# Tuning a minibinder against a four-helix bundle protein

The target is a four-helix bundle protein, possibly one domain of a larger chain. Its site is a mostly helical surface where nonpolar side chains sit among charged ones, notably lysines.

Target sequence: MGSRRNYQRSQPKGESPLHILPVADKMIGFTLSTTDNPKRFPKKIRFSVTNKIQGHALAIYDYLVEANEIFPIMDDQDKADRLKLQRAALTECKKLLHMIQLSKDRGYIDSGTFDYWTKLTVDVKCMTARWYDAERKTGIPVEPAGPIPEG

Starting binder, 74 residues: QISYSEFVDEFMEAFDNGEIDDDAFEALAEFLKENFPGNPELASITAEDLKKRGGAGALILLFLLDDDDIAAYQ

Modelled complex:
């Protein structure tokens, strides 16, 4: 739902959590379906590889939701906490990308899966980075239906 | 001078559209060399090295060098 923006609720600048979270959800779904396949990810690597991969994917989403929940921004501490959570999501994206590369190198996934899984994860990371940069550099929160900024 | 985020956006768009070609790999190699001079591994990466990784592998390399990594090398 919400694959396109409502014109009446156009966003100010940068990426919005409204657009990032559906993409992250798609990435999680693909991550779980890919790594739950025992023909590709054998049970012997479940605790060393599979669970870690799934953990990174879920952590990305959790950090994005936590960051989005810090709104409205009431003081400098709220802003710092929100930015810290966005950066935590970015770090988890890096960890997942490392594991996607490892999965390819170890032969757990084929090239088609590697390309698509990478695309989904990079989409989330790139959108999150733009969200982070926009708020860090301008100090203006990006929110789908956020309050009117003090003029 | 193109920013990290601008380059990432352009390279990502090319990847999404299946448009990563030899020129895109050359551009990435030049970007890494110019923006990470303090990292000898990155400074030595050629377009041919990136082409062997493929578009996704090159993209993963690029995204492992996010803002924290850039700040450390600039």
């Amino acid at each position: 739902m919400g694959s396109r923006r409502n014109y009446q609720r156009s966003q100010p600048k940068g990426e919005s959590p409204l657009h990032i979270l559906p993409v992250a959800d798609k990435m999680i779904g693909f991550t779980l379906s890919t790594t739950d396949n025992p023909k590709r990810f054998p049970k012997k690597i479940r605790f060393s590889v599979t669970n870690k991969i799934q953990g990174h994917a879920l952590a990305i989403y959790d950090y994005l939701v936590e960051a989005n929940e810090i709104f409205p921004i009431m003081d400098d501490q709220d802003k710092a906490d929100r930015l810290k959570l966005q950066r935590a999501a970015l770090t988890e994206c890096k960890k997942l990308l490392h594991m996607i590369q490892l999965s390819k190198d170890r032969g757990y996934i084929d090239s088609g899966t590697f390309d698509y899984w990478t695309k989904l994860t990079v989409d989330v990371k790139c959108m999150t980075a733009r969200w982070y940069d926009a708020e860090r550099k301008t100090g203006i929160p990006v929110e789908p239906a956020g309050p009117i900024p003090e003029g | 001078q193109i920013s990290y985020s601008e380059f990432v956006d352009e390279f990502m768009e090319a990847f999404d559209n299946g448009e990563i070609d030899d020129d895109a790999f050359e551009a990435l190699a030049e970007f890494l060399k110019e923006n990470f001079p303090g990292n000898p591994e990155l400074a030595s990466i050629t377009a041919e090295d990136l082409k062997k990784r493929g578009g996704a592998g090159a993209l993963i390399l690029l995204f492992l060098l996010d803002d924290d990594d850039i700040a450390a090398y600039q």

All structures and binding effects here are computed estimates that still need experimental confirmation.

At the start, the binder's helix 5 lays Ala56, Leu59, Ile60, Phe63 and Leu64 along a surface that includes target Leu97, Phe114, Thr118 and Val122. Its helix 1 adds Met12, Phe15 and Asp16 around target Lys119 and Val122. Each round modifies the running best, and substitutions carry forward only if they improve on it.

## Round 1: V8I

The way I see it, V8I is a non-event for predicted binding. Binder Val8, in helix 1, only grazes target Cys126. Isoleucine adds a carbon, and the pose shifts, but the new side chain finds no lasting contact.

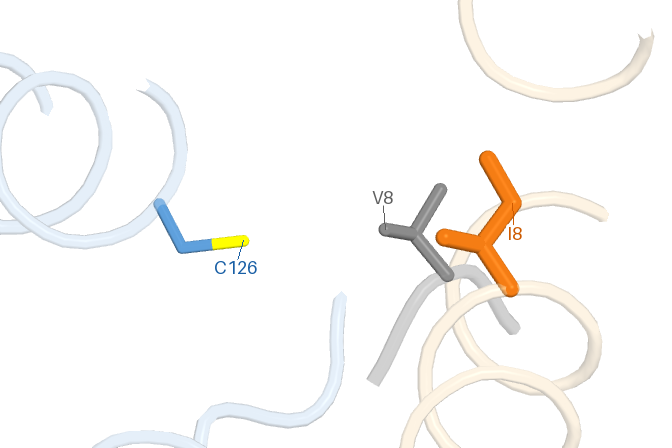
V8I near target Cys126, with the old side chain in gray, the new one in orange and the target residue in blue. These views use one predicted model apiece and draw its polar contacts as dashes; only those that persist from model to model count as bonds in the text.

## Round 2: I60V

With I60V in place, the target is predicted to be engaged about as well as by the running best. Binder Ile60, in helix 5, rests against target Leu97, Gln101, Phe114 and Thr118. In a shifted pose, the shorter valine keeps all but Gln101, which suggests it still covers the nonpolar part of this patch.

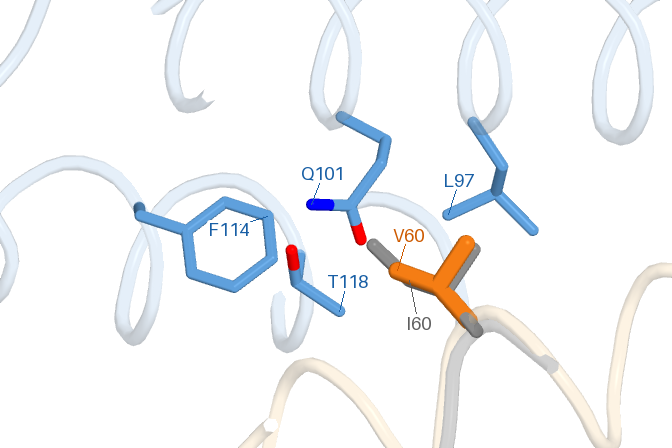
I60V with target Leu97, Gln101, Phe114 and Thr118, the old binder superimposed on the new pose.

## Round 3: V8L

Against the target, the V8L variant is expected to perform on par with the running best. Like isoleucine, leucine gives up valine's faint touch on target Cys126 without a steady replacement. Binder position 8 looks peripheral.

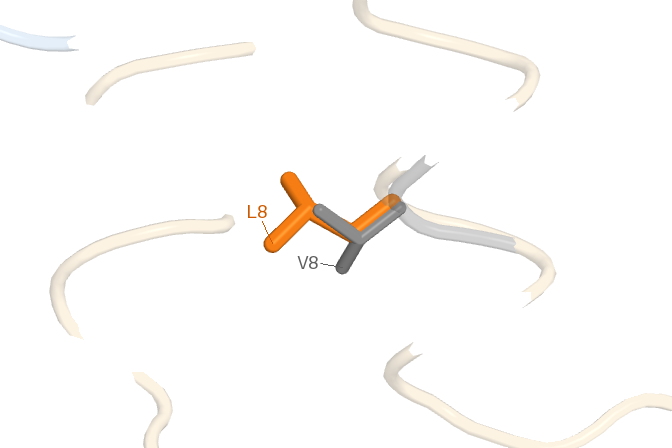
V8L, with the old binder overlaid on the new pose and no target residue near enough to draw.

## Round 4: L64M

The modelled grip of the L64M variant on the target tightens, making it the running best. Binder Leu64, at the end of helix 5, lies against target Lys94 and His98, with a backbone hydrogen bond to Lys94. Methionine keeps all this and also reaches target Leu97, plausibly because it is longer and more flexible. Elsewhere, binder Arg53 gains a hydrogen bond to target Gln101, so the benefit need not be local.

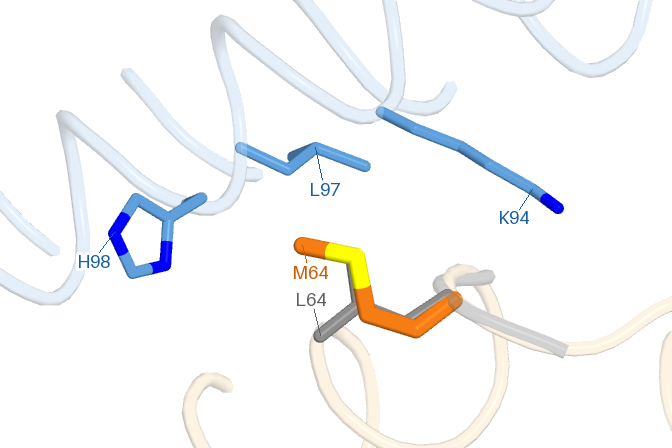
L64M beside target Lys94, Leu97 and His98.

## Round 5: F15L, R53N and D68T

All told, the variant with F15L, R53N and D68T is predicted to bind far more weakly. Beforehand, binder Phe15 leans on target Lys119, Arg53 in helix 4 bonds to target Gln101, and Asp68 in helix 6 pairs with target Arg87. The variant cannot be placed reliably on the target. Losing a ring and two charges could disturb all these interactions, but I can't separate their effects.

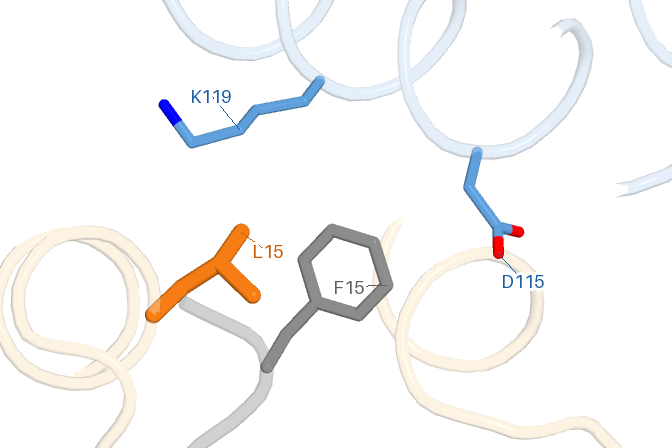
F15L beside target Asp115 and Lys119.

## Round 6: M12H, A56I and F63A

Provided M12H, A56I and F63A are present together, the binder's predicted hold stays about level. Binder His12 keeps methionine's contact with target Val122 and adds Cys126. Binder Ile56 retains target Asp115 and Thr118 but loses Phe114. Binder Ala63 gives up the ring's contacts with target Val122 and Cys126, staying against Lys125 and gaining a backbone hydrogen bond to it.

Elsewhere, the binder's Arg53 hydrogen bond disappears while its Asp67 pairs with target Arg136. Gains and losses may simply cancel.

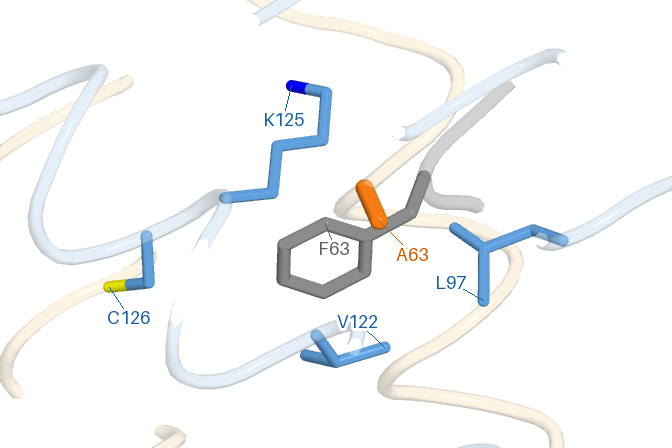
F63A among target Leu97, Val122, Lys125 and Cys126.

## Round 7: R53N, L59W and F63D

As I read it, combining R53N, L59W and F63D is a large loss for predicted binding. No dependable pose emerges. Binder Leu59 and Phe63 normally cover target Val122, so tryptophan may crowd that spot while aspartate brings a charge that is costly to bury. R53N also removes the arginine that bonds to target Gln101. Any of the three could contribute.

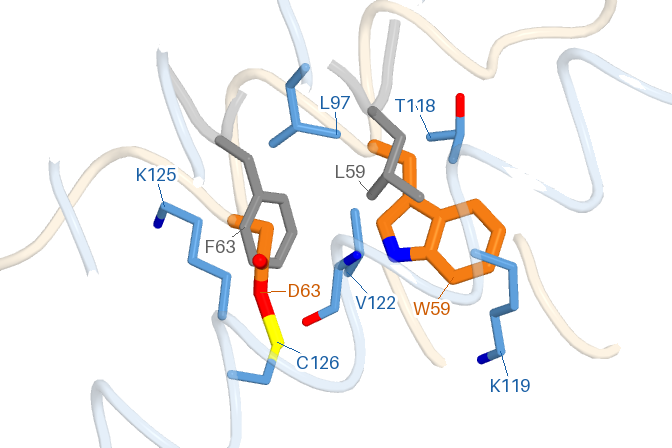
F63D and L59W with target residues including Leu97, Val122, Lys125 and Cys126.

## Round 8: L59F and F63L

With L59F and F63L in place, the target is predicted to be engaged better than by the running best, and both carry forward. In effect, the aromatic ring moves one turn back along helix 5. Binder Phe59 stays on target Val122, while Leu63 keeps target Val122 and Lys125 and trades Cys126 for Leu97.

Binder Met12 also picks up target Asp123, although Ala56 loses target Asp115 and Met64 loses target His98. I infer a better hydrophobic fit, with the credit belonging to the pair.

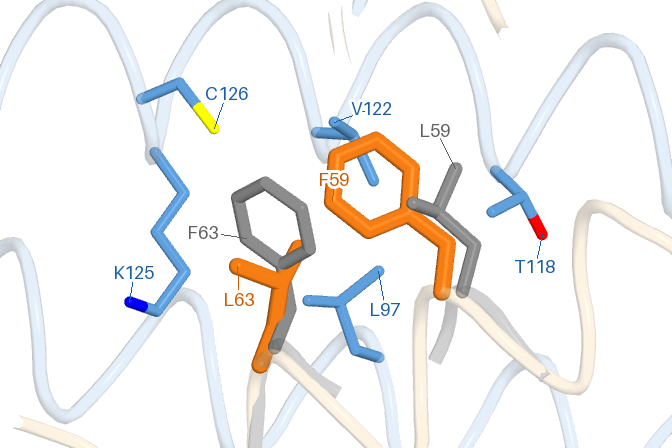
F63L and L59F with target Leu97, Thr118, Val122, Lys125 and Cys126.

## Round 9: F15W

Against the target, the F15W variant is computed to perform on par with the running best. Binder Phe15 touches target Lys119, and the larger indole extends to Thr118 and Val122 as well. Meanwhile, binder Met64 regains target His98 and Met12 loses target Asp123. There appears to be room for a bigger ring, but no net reward.

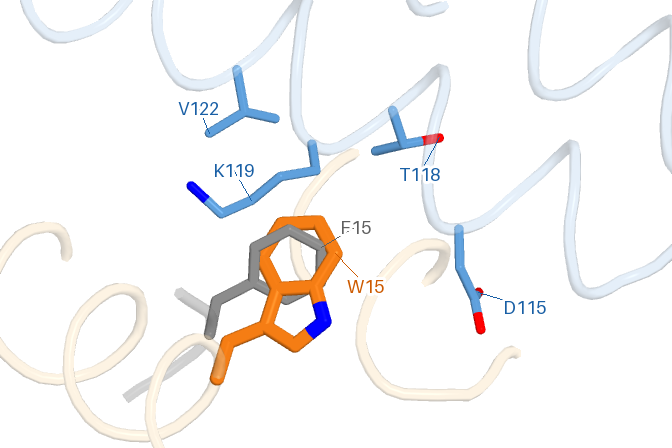
F15W beside target Asp115, Thr118, Lys119 and Val122.

## Round 10: D66E

The predicted grip of the D66E variant neither tightens nor loosens. Asp66, in a binder loop, forms a salt bridge with target Lys94. The longer glutamate lies against that lysine and pairs with target Lys125 instead, apparently an even trade.

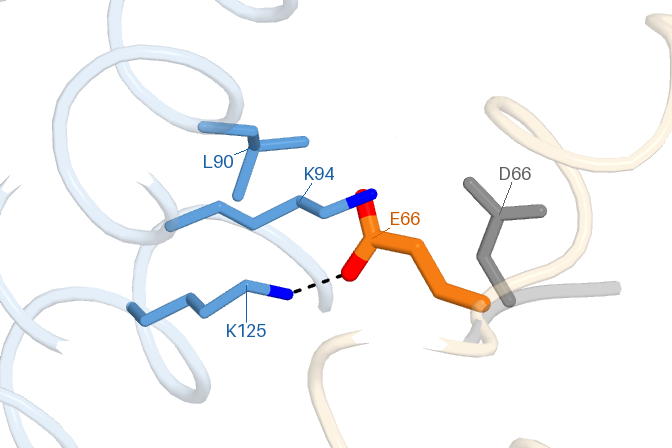
D66E with target Leu90, Lys94 and Lys125.

## Round 11: M64R

All told, the M64R variant is expected to bind far more weakly. Binder Met64 sits against target Lys94 and Leu97, whereas the arginine variant has no trustworthy pose. A likely reason is that it puts a positive charge beside both a lysine and a nonpolar side chain.

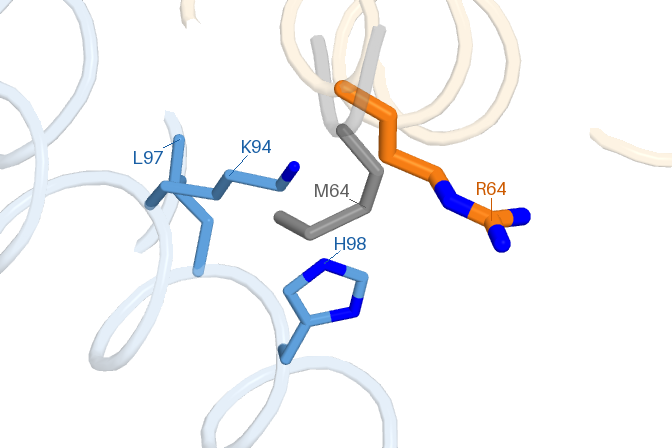
M64R beside target Lys94, Leu97 and His98.

## Round 12: M12Y

Provided M12Y is present, the binder's hold is predicted to tighten, so it joins the running best. Binder Met12 touches target Val122, Asp123 and Cys126. Tyrosine keeps these, reaches target Arg130 and hydrogen bonds to Asp123, while binder Phe15 gains target Val122. A ring tipped with a hydroxyl seems well suited to this boundary between nonpolar and charged surface.

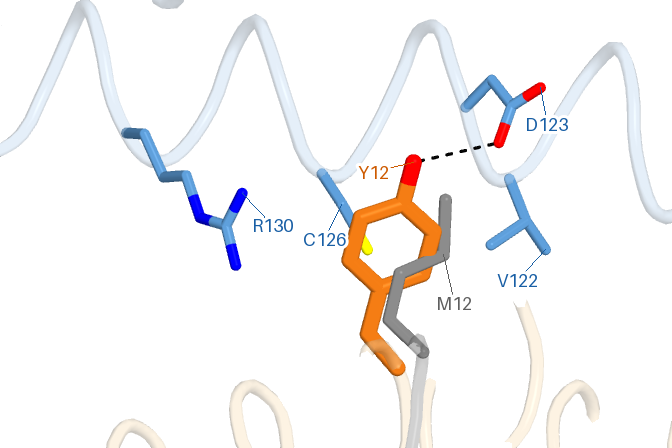
M12Y with target Val122, Asp123, Cys126 and Arg130.

## Round 13: M64T

To my eye, M64T is a non-event for computed binding, and methionine stays. Threonine keeps target Lys94 but loses Leu97, and the binder's Arg53 hydrogen bond goes too. In possible compensation, target Lys94 gains a backbone hydrogen bond with binder Leu65 and a salt bridge with binder Asp67. Reaching Leu97 from here seems optional.

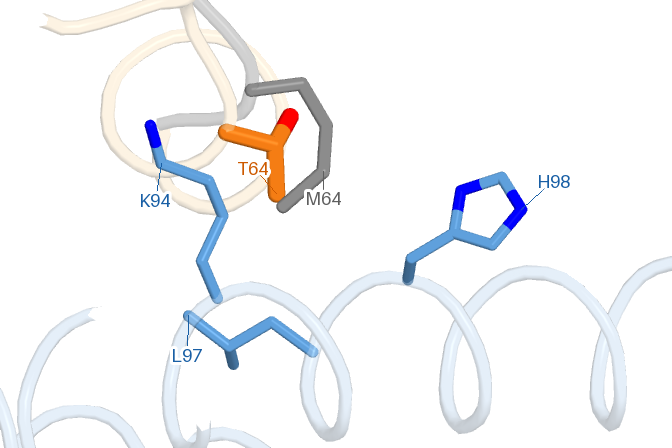
M64T beside target Lys94, Leu97 and His98.

## Round 14: A56Y

With A56Y in place, modelled engagement of the target is far worse than for the running best. Binder Ala56 tucks against target Phe114 and Thr118. Tyrosine adds target Asp115 and Lys119, but the pose moves: binder Phe15 leaves target Lys119 and Val122, and Arg53 releases target Gln101. The bulky ring probably acts as a wedge, making its own contacts at the expense of others.

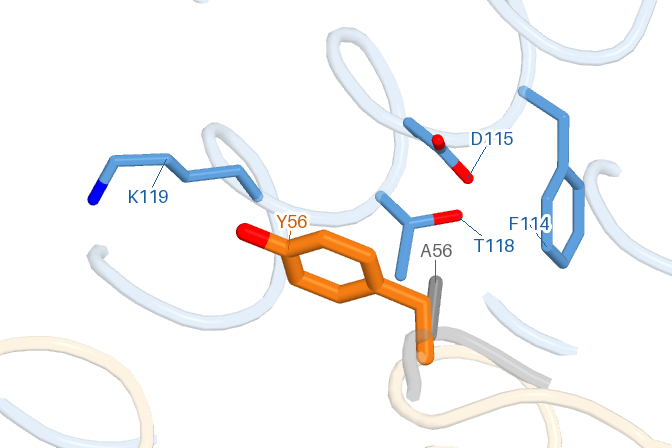
A56Y among target Phe114, Asp115, Thr118 and Lys119.

## Round 15: F15A, F59I and L63R

Against the target, the variant with F15A, F59I and L63R is predicted to perform far worse than the running best. All three original binder residues touch target Val122, and their replacements yield no credible pose. Removing two rings probably hollows out the interface, while arginine brings a like charge toward target Lys125. Their individual shares are unknown.

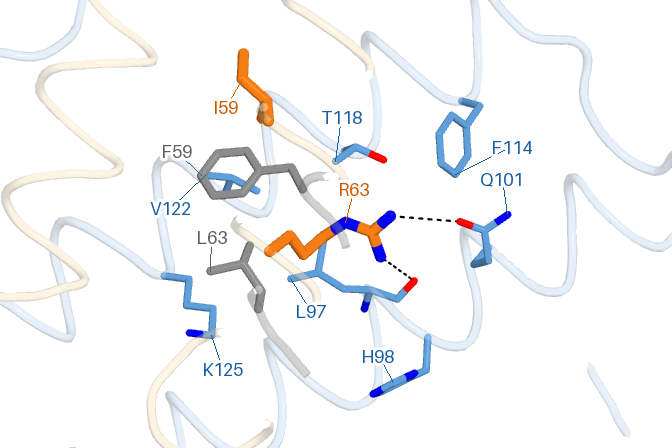
L63R and F59I with target residues including Leu97, Thr118, Val122 and Lys125.

## Round 16: E10D and A56Y

The computed grip of the variant with E10D and A56Y loosens greatly. In helix 1, binder Glu10 has no regular partner, whereas Asp10 forms a salt bridge with target Arg9. Binder Tyr56 meets target Asp115, Thr118 and Lys119 but loses Phe114, and binder Phe15 and Arg53 again lose their contacts. Since A56Y alone does similar damage, it is the likely cause.

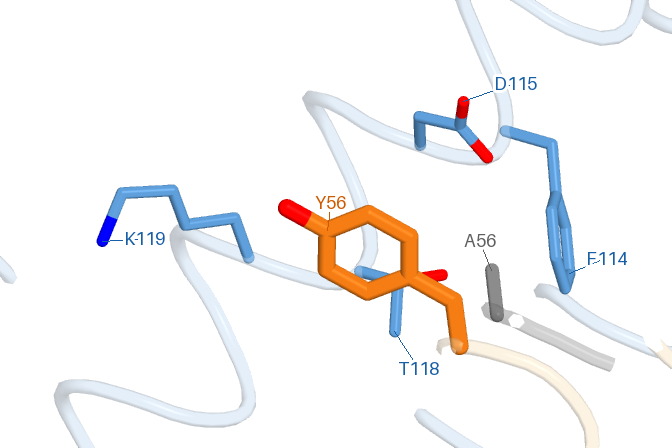
A56Y with target Phe114, Asp115, Thr118 and Lys119.

## Round 17: D9W

All told, the D9W variant is predicted to bind about the same. Binder Asp9, in helix 1, has a salt bridge with target Arg130. Tryptophan instead lies against target Cys126 and Arg130, seemingly replacing the charge pair with packing of similar worth.

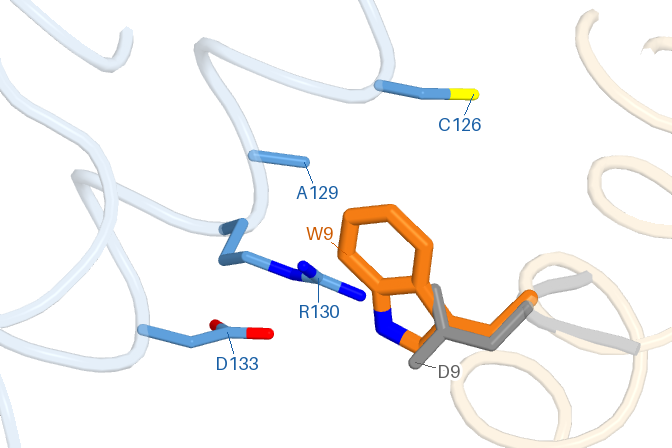
D9W near target Cys126, Ala129, Arg130 and Asp133.

## Round 18: G57W

Once G57W is present, the binder's hold is expected to loosen. Binder Gly57, in helix 5, just brushes target Gln101 and Phe114. Tryptophan presses on Gln101, the pose changes, and binder Arg53 loses its hydrogen bond to that glutamine. I suspect the helix runs too close to the target here for such a large ring.

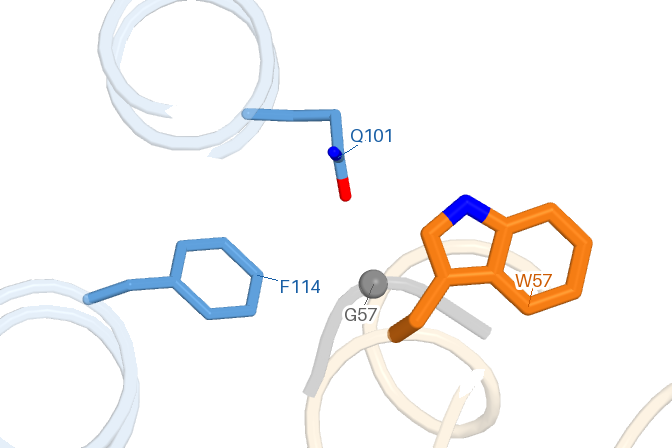
G57W beside target Gln101 and Phe114.

## Round 19: S5D, F7Y and L65Y

The way I see it, the combination of S5D, F7Y and L65Y is a gain for predicted binding, and all three are kept. Binder positions 5 and 7 lie in helix 1 and position 65 in a loop, and none holds a steady target contact before or after. Elsewhere, binder Phe59 gains target Cys126 and Met64 loses target Leu97. These contacts don't explain the gain, and no single substitution can claim it.

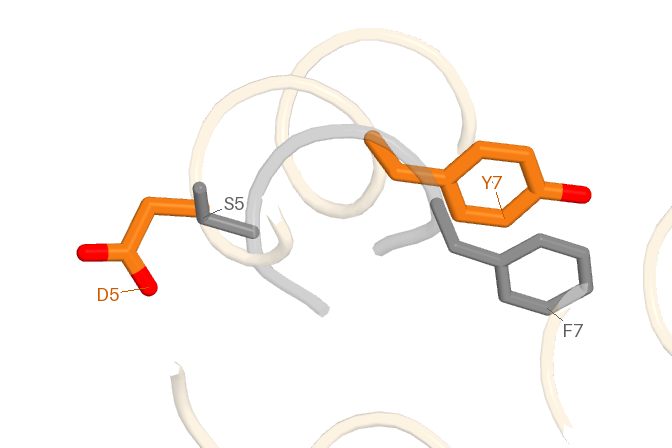
S5D and F7Y, with no target residue close enough to show.

## The final design

The overall best is the round 19 design, which carries S5D, F7Y, M12Y, L59F, F63L, L64M and L65Y. It is predicted to bind far better than the start, with a confidently modelled interface.

Final sequence: QISYDEYVDEFYEAFDNGEIDDDAFEALAEFLKENFPGNPELASITAEDLKKRGGAGAFILLLMYDDDDIAAYQ

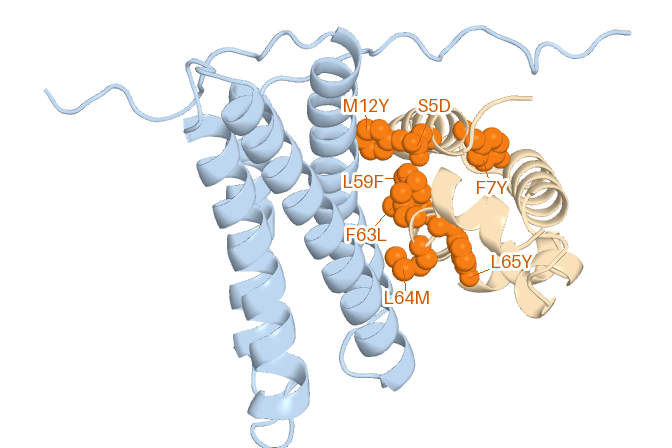
The whole final complex, with the target in pale blue, the binder in pale orange and side chains that differ from the start as orange spheres.

## What this target wants from a binder

The predictions favor a hydrophobic face on helix 5, with binder Phe59, Ile60 and Leu63 together covering target Leu97, Phe114, Thr118, Val122 and Cys126. Valine also serves at position 60. Beside target Lys94, binder position 64 favors methionine over leucine, though threonine matches methionine in a later design.

On helix 1, the predictions favor Tyr12 for packing and hydrogen bonding at target Asp123, and accept either phenylalanine or tryptophan at position 15 against target Lys119. Acidic residues complement the rim: binder Asp9 and Glu13 pair with target Lys13 and Arg130, and binder Asp16 with target Lys119. Some polar contacts look negotiable, since the binder's Asp9 salt bridge and Arg53 hydrogen bond can each be traded away without net cost.

The clearest things to avoid are large rings at binder positions 56 and 57, and arginine at 64. Charge at 63 and a smaller side chain at 15 are also suspect, although both appear only alongside other substitutions. Overall, the predictions favor side chains that fit the available space without displacing their neighbors from the target.